Q: What is the starting design, and how does it sit on its target?

The target, a DUF1795 domain-containing protein from Hyphomicrobiales: MRWISTCVFLTMMGGAAFADDFQSSYIKFSLPSGWTCNIEHTEFVCDPPHLADQPRSAIMILAAKIAGPDDTLTAYVEHLNAVAKAKGPGAMIQAPKYSLINGVNWVDCTIEGSEVKNYKTRYLAVAKNGIAILYTFSAHKDYFDKLAGSAVLAVNTLQTLDDWKK

The starting nanobody: QLQLVESGGGLVQPGGSLRLSCAASGFSFGFKAMAWVRQPHGKGLEYIATISGDGGDTWYSDSVKGRFTISRDNAKNTLYLQMNSLKPEDTAMYYCARLTHFFPHVYIDYKGQGTQVTVSS

Backbone model:
Amino acid sequence: MRWISTCVFLTMMGGAAFADDFQSSYIKFSLPSGWTCNIEHTEFVCDPPHLADQPRSAIMILAAKIAGPDDTLTAYVEHLNAVAKAKGPGAMIQAPKYSLINGVNWVDCTIEGSEVKNYKTRYLAVAKNGIAILYTFSAHKDYFDKLAGSAVLAVNTLQTLDDWKK
Amino acid sequence: QLQLVESGGGLVQPGGSLRLSCAASGFSFGFKAMAWVRQPHGKGLEYIATISGDGGDTWYSDSVKGRFTISRDNAKNTLYLQMNSLKPEDTAMYYCARLTHFFPHVYIDYKGQGTQVTVSS
Repeated sequence: MRWISTCVFLTMMGGAAFADDFQSSYIKFSLPSGWTCNIEHTEFVCDPPHLADQPRSAIMILAAKIAGPDDTLTAYVEHLNAVAKAKGPGAMIQAPKYSLINGVNWVDCTIEGSEVKNYKTRYLAVAKNGIAILYTFSAHKDYFDKLAGSAVLAVNTLQTLDDWKK
Repeated sequence: QLQLVESGGGLVQPGGSLRLSCAASGFSFGFKAMAWVRQPHGKGLEYIATISGDGGDTWYSDSVKGRFTISRDNAKNTLYLQMNSLKPEDTAMYYCARLTHFFPHVYIDYKGQGTQVTVSS
């Protein structure tokens, strides 16, 4: 079933707001037109359109699973602090904080070099409605700020689904 | 199509060495943590070694620490396991495994077909 929005109405009038919808048993979300996603078992792996600025890779990964007992906001904060500490001084770009996005409080953290050397990675993590959700956006540190804003639409539009309960 | 194909197994005498390779395709290899796991005949899976996506962080089980080395070449989409000072207890099917992009715990979300290592005189 496809998510219907005001963008569908605008398309019928000859002008269109461009967003593509993605859905699994656990979640659905949208990204701006031109993003491509593949589902890899338990994860959506998404690339921005064209990467016209550079050949360097940028990647957004959105993973969801049934929440376990260790899927808590405090556990996520502790883990991210440990990751940054292991990478050394200067790796922590944005310390874990709670950010309200689409009515949900997410653990929000940015670390340099945690996933790929010379890349910044923004982590958004939450457990809600029995589902644990992890968003990561990684891009080379020189291009991170240009791309991160469009990638986060996935979180701004994210909804948890009940299909996994059926 | 996601694939992990192991090679390099075989029969070797105690004290010998083998190098396992795992060719990966169908996913963003350099962004995924990987593992070598093994399964002795009739037994469960045992984690041997893990490596982060960029290769900067490794972990080894106590049973292999100091003898085995995990490495990766992201330009060739290949994972390696150098096994030295092999013992009969190392006899098992060895699998290349992709780990989830989740925390605080990781788990295997895809495992190859395996390559047999037999350490026997």

A: All structures and outcomes here come from computation, and none is measured. Numbering runs sequentially along each chain, not by an antibody scheme.

The binder's CDR3 loop lays F102 against target A63, A64, K65 and A132 to L134, and F103 against a patch including Y76, H79, L80 and Y123. Binder F31 rests on target I59, V116 and Y119, while binder K32 and R98 form salt bridges with target E43 and E40, respectively.

Q: What does H101I do to the binder?

A: It is predicted to be deleterious. H101 touches target E115 and T136 and hydrogen-bonds to E43 through its backbone. The isoleucine candidate has no reliable placement, so its contacts cannot explain the drop. The start remains the working design.

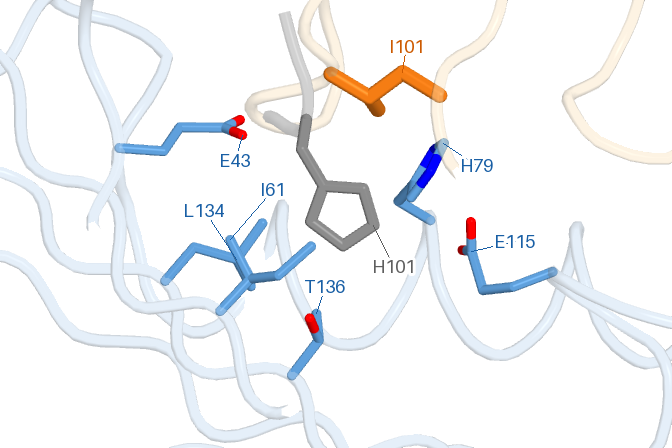
H101I near target E43, E115 and T136, with the old side chain gray, the new one orange and target residues blue. The close-ups each come from a single predicted structure, whose polar contacts are dashed; a bond that most other predictions lack is treated as absent in the text.

Q: How about P104N?

A: It ranks lower and is set aside. The proline lies against target D70, Y76 and H79, while the asparagine candidate cannot be placed with confidence. The ring may supply both a nonpolar surface and a useful bend in the loop.

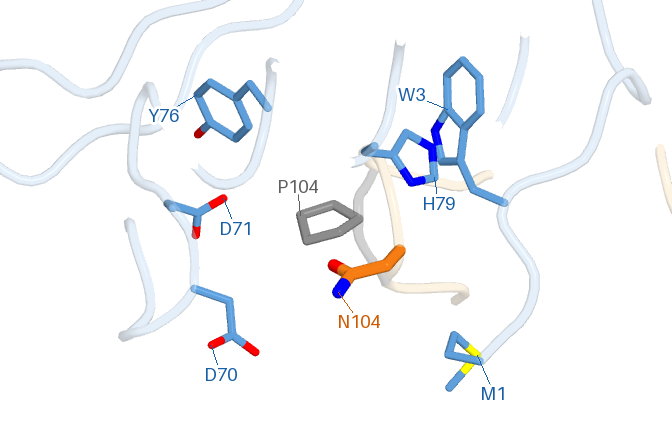
P104N beside target D70, Y76 and H79.

Q: And K32R?

A: This is a better predicted binder and becomes the working design. Lysine pairs only with target E43, whereas arginine bridges to E40 as well. Its broad, positively charged tip probably suits this acidic patch.

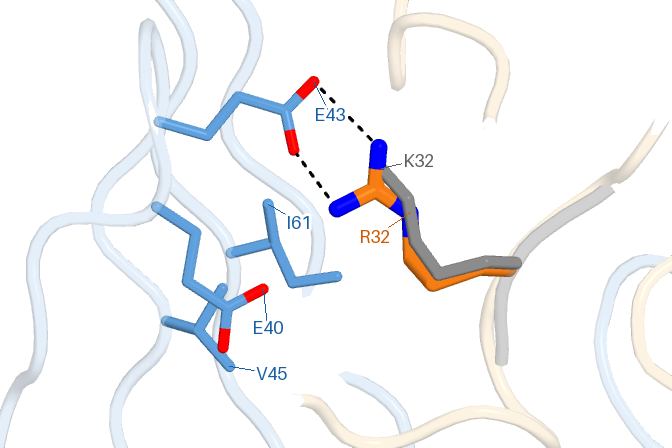
K32R with target E40, E43, V45 and I61.

Q: What happens with R32I+F103W?

A: The candidate ranks far lower, and its position on the target is uncertain. Isoleucine removes the charge facing target E40 and E43, and tryptophan may crowd the site around target Y76, L80 and Y123. Either could be responsible, and neither is kept.

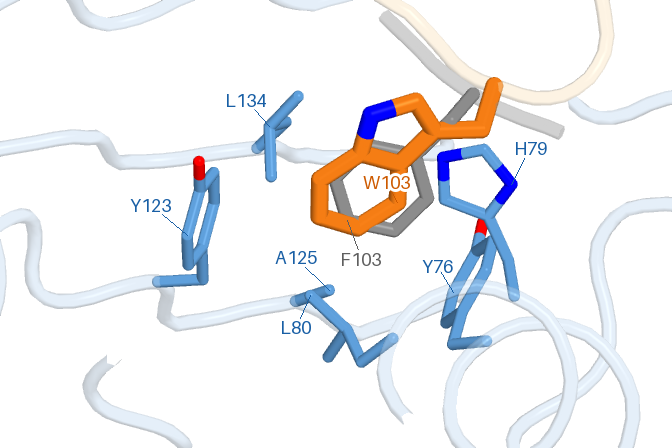
F103W among target Y76, H79, L80 and Y123.

Q: What about Y107E?

A: It is predicted to be neutral, so the working design stays. Neither side chain touches the target consistently here. Binder H101 loses its contact with target T136, at no evident cost.

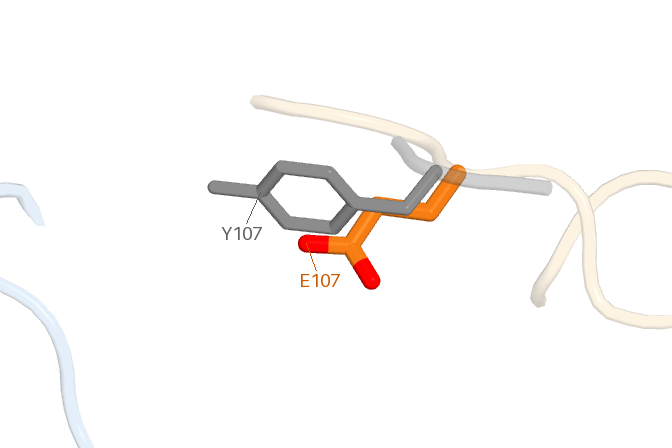
Y107E, with no target residue near enough to draw.

Q: What is the effect of R98Y?

A: It is expected to give a weaker binder, so R98 stays. The arginine lies against target E40 and forms a salt bridge with it, while the tyrosine candidate has no well-defined placement. An uncharged ring cannot pair with the glutamate's charge, which may account for the drop.

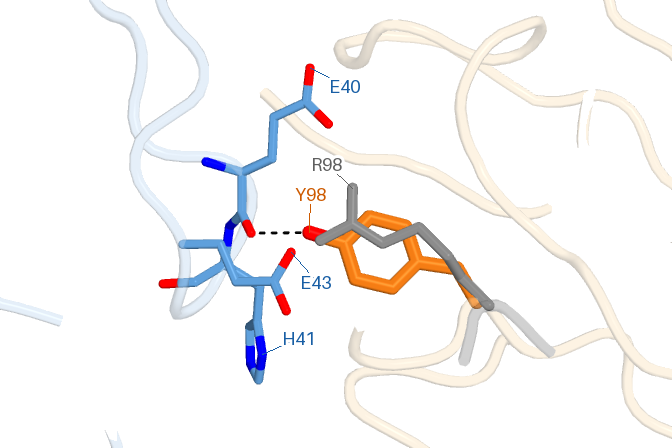
R98Y near target E40, H41 and E43.

Q: And G53A+Y107E?

A: The pair is predicted to be beneficial, and both changes join K32R in the working design. Glycine grazes target E115, and alanine brushes V116 too, while binder R32 loses its bridge to target E40. Since Y107E alone is neutral, the gain seems to need G53A, though such light contacts hardly explain it.

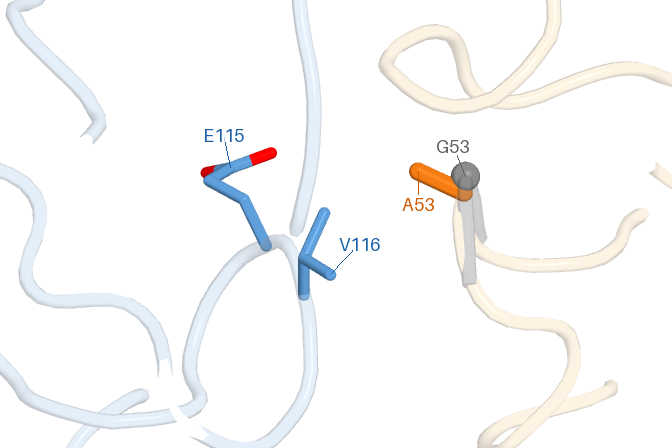
G53A next to target E115 and V116.

Q: How does D54I+F103T fare?

A: It is a poorer predicted binder and is dropped. I54 touches target V116 and K117 but lacks the aspartate's hydrogen bond to the K117 backbone. T103 trades the ring's broad packing for a backbone hydrogen bond to target H79. The binder shifts, with its F102 leaving target A63 to K65 for H79, L80 and Y123, as though filling the vacated site. The separate cost of each change is unknown.

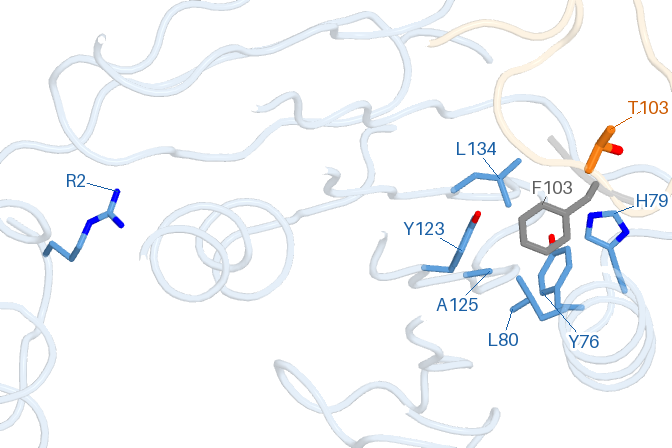
F103T among target Y76, H79, L80 and Y123.

Q: What does R32D do?

A: It is expected to give a much weaker binder and is not kept. Here R32 bridges to target E43 and leans on I61, while the aspartate candidate finds no dependable fit. A negative charge facing the target's glutamates is probably repelled.

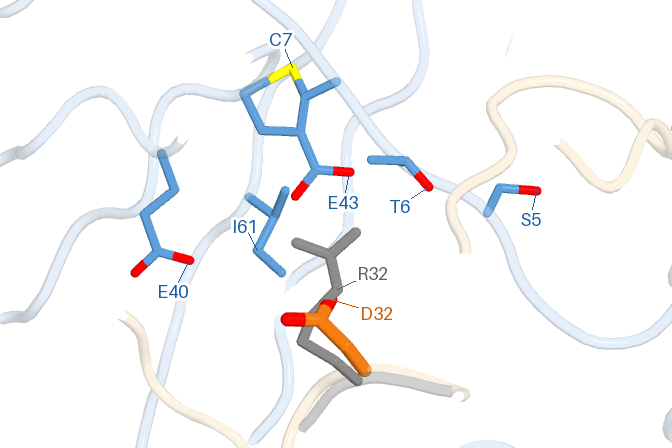
R32D, laid onto the earlier design's pose, near target E40, E43 and I61.

Q: What about H101I on the present working design?

A: It ranks far higher and is carried forward. In this background the histidine packs only against target I61. Isoleucine nestles against E43, I61, A63 and L134, and its backbone hydrogen-bonds to E43. Binder D109 also gains a hydrogen bond to target H41, while binder H105 eases away from target D70.

A branched hydrocarbon plausibly suits this largely nonpolar strand surface. Yet the same change ranks lower in the starting design, so its value appears to depend on one or more of K32R, G53A and Y107E.

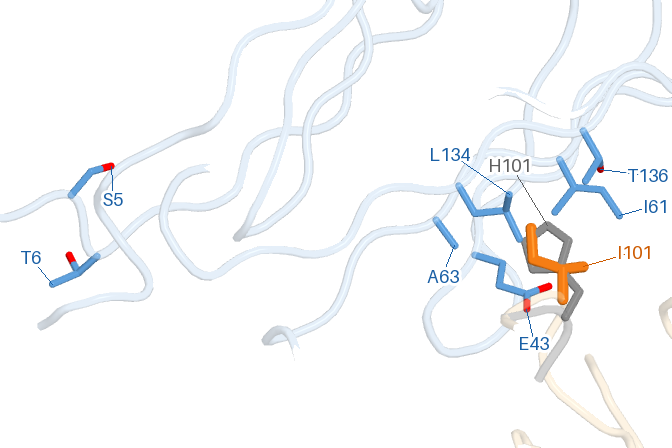
H101I among target E43, I61, A63 and L134.

Q: And H105S?

A: It ranks about level, and H105 stays. The histidine only skims target D70, whereas serine hydrogen-bonds to it. Binder D109 loses hydrogen bonds to target H41 and T42, which may offset that gain.

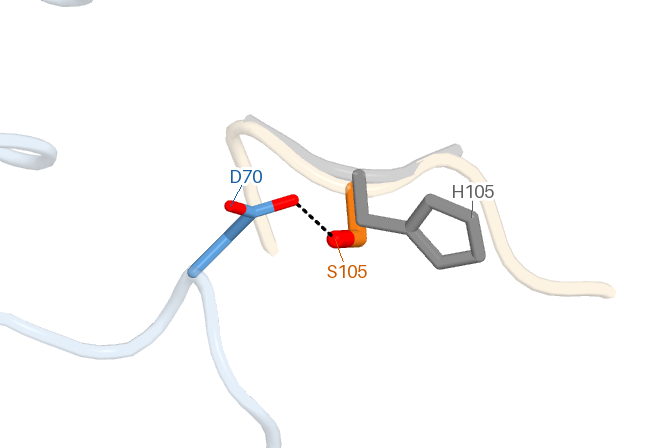
H105S beside target D70.

Q: What comes of F102S+D109I?

A: The pair is predicted to be strongly deleterious and is set aside. Serine hydrogen-bonds to target E115 but gives up the ring's packing across A63 to K65 and A132 to L134. I109 removes a negative charge near target E43, but also the side-chain hydrogen bonds to H41 and T42. Binder F103 comes away from target H79 and L80 too. Lost packing is a plausible cause, though neither change is isolated.

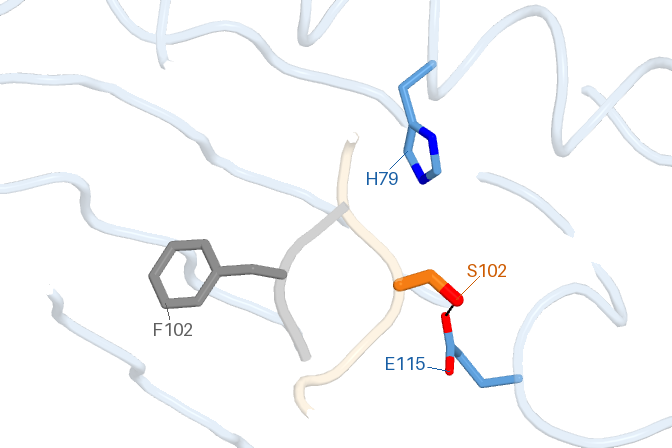
F102S with target H79 and E115, the old binder laid onto the new pose.

Q: How about I101Y+D109Y?

A: This is a much poorer predicted binder, so the working design stands. Y101 makes only glancing contact with target E115 and L134, losing the isoleucine's packing and backbone bond. Y109 lies against target E40 and H41 and hydrogen-bonds to their backbone. The bulkier rings may unseat the loop, but their effects cannot be separated.

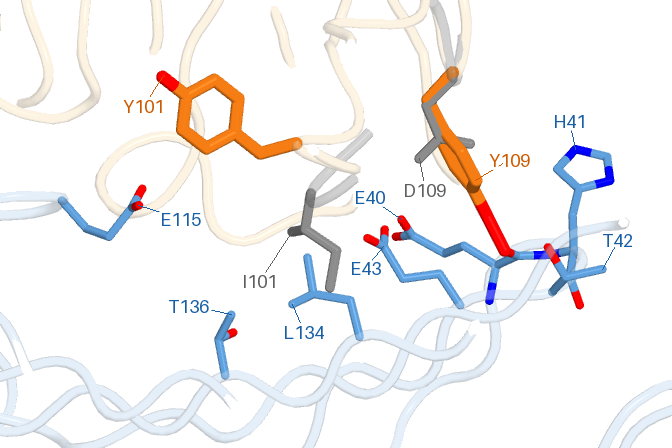
I101Y+D109Y with target E40, H41, E43, E115 and L134.

Q: And A53R+I101W?

A: It ranks far lower and is not adopted. R53 gains a salt bridge to target E115 and a hydrogen bond to S138. W101 keeps most of the isoleucine's contacts, exchanging target L134 for T136. Elsewhere, binder R32 leaves target I61, binder E107 loses the salt bridge it has with target K65 in the working design, and binder D109 loses a hydrogen bond to target H41. The new contacts may come at the expense of the surrounding fit.

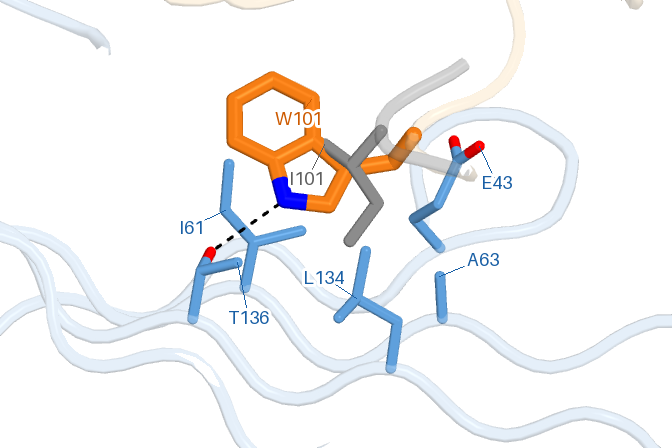
I101W among target E43, I61, A63, L134 and T136.

Q: What does F31R do?

A: It is predicted to be highly deleterious, so F31 stays. The ring sits among target R56, I59, V116 and Y119. Arginine retains I59 and hydrogen-bonds to the R56 backbone, but loses the other packing, and binder D109 loses hydrogen bonds to target H41 and T42. A charged chain seems a poor substitute on this mostly nonpolar patch.

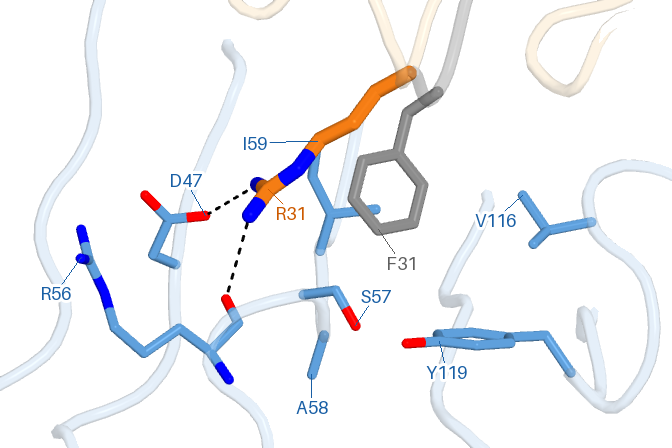
F31R near target R56, I59, V116 and Y119.

Q: And F31T?

A: It is expected to be a far weaker binder and is dropped. No trustworthy arrangement of the complex emerges. Threonine is probably too small and polar to cover target I59, V116 and Y119 as the ring does.

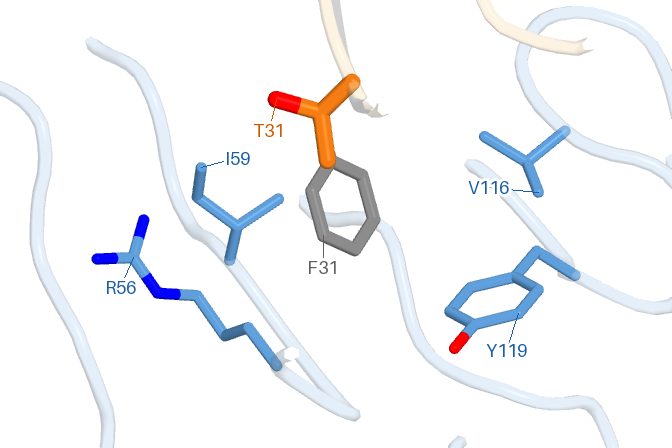
F31T, laid onto the earlier design's pose, with target R56, I59, V116 and Y119.

Q: Which design ranks highest overall?

A: The one carrying K32R+G53A+H101I+Y107E. It is a far better predicted binder than the start, with a confidently modelled interface.

Its sequence: QLQLVESGGGLVQPGGSLRLSCAASGFSFGFRAMAWVRQPHGKGLEYIATISADGGDTWYSDSVKGRFTISRDNAKNTLYLQMNSLKPEDTAMYYCARLTIFFPHVEIDYKGQGTQVTVSS

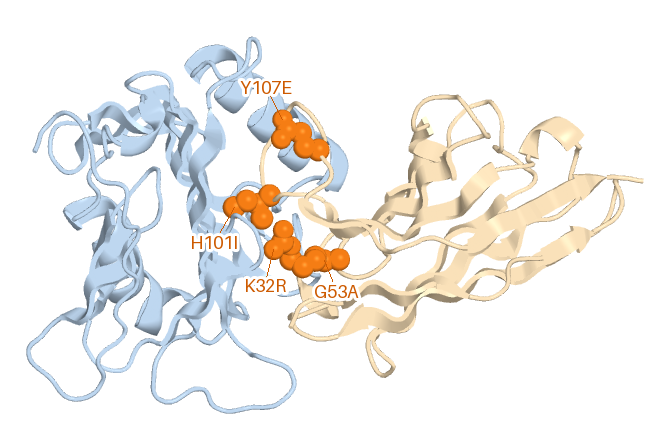
The whole final complex, with the target pale blue, the binder pale orange and side chains that differ from the start as orange spheres.

Q: What does this target want from a binder?

A: The predictions favor nonpolar packing flanked by positive charge. Binder F31 covers target I59, V116 and Y119, F102 lies across the target's strands, and F103 meets its helix at Y76, H79 and L80. Support is most direct for F31, since the other two are replaced only in pairs of changes. Isoleucine suits binder position 101 in the company of R32, A53 and E107, and proline is preferred to asparagine at 104. Arginines at 32 and 98 complement target E40 and E43, while binder D109 hydrogen-bonds to target H41 and T42.

The predictions argue against an acid at binder position 32, tyrosine at 98, and small or charged replacements for the interface phenylalanines. Candidates with large aromatics at 101 also rank poorly, even when they add hydrogen bonds or a salt bridge.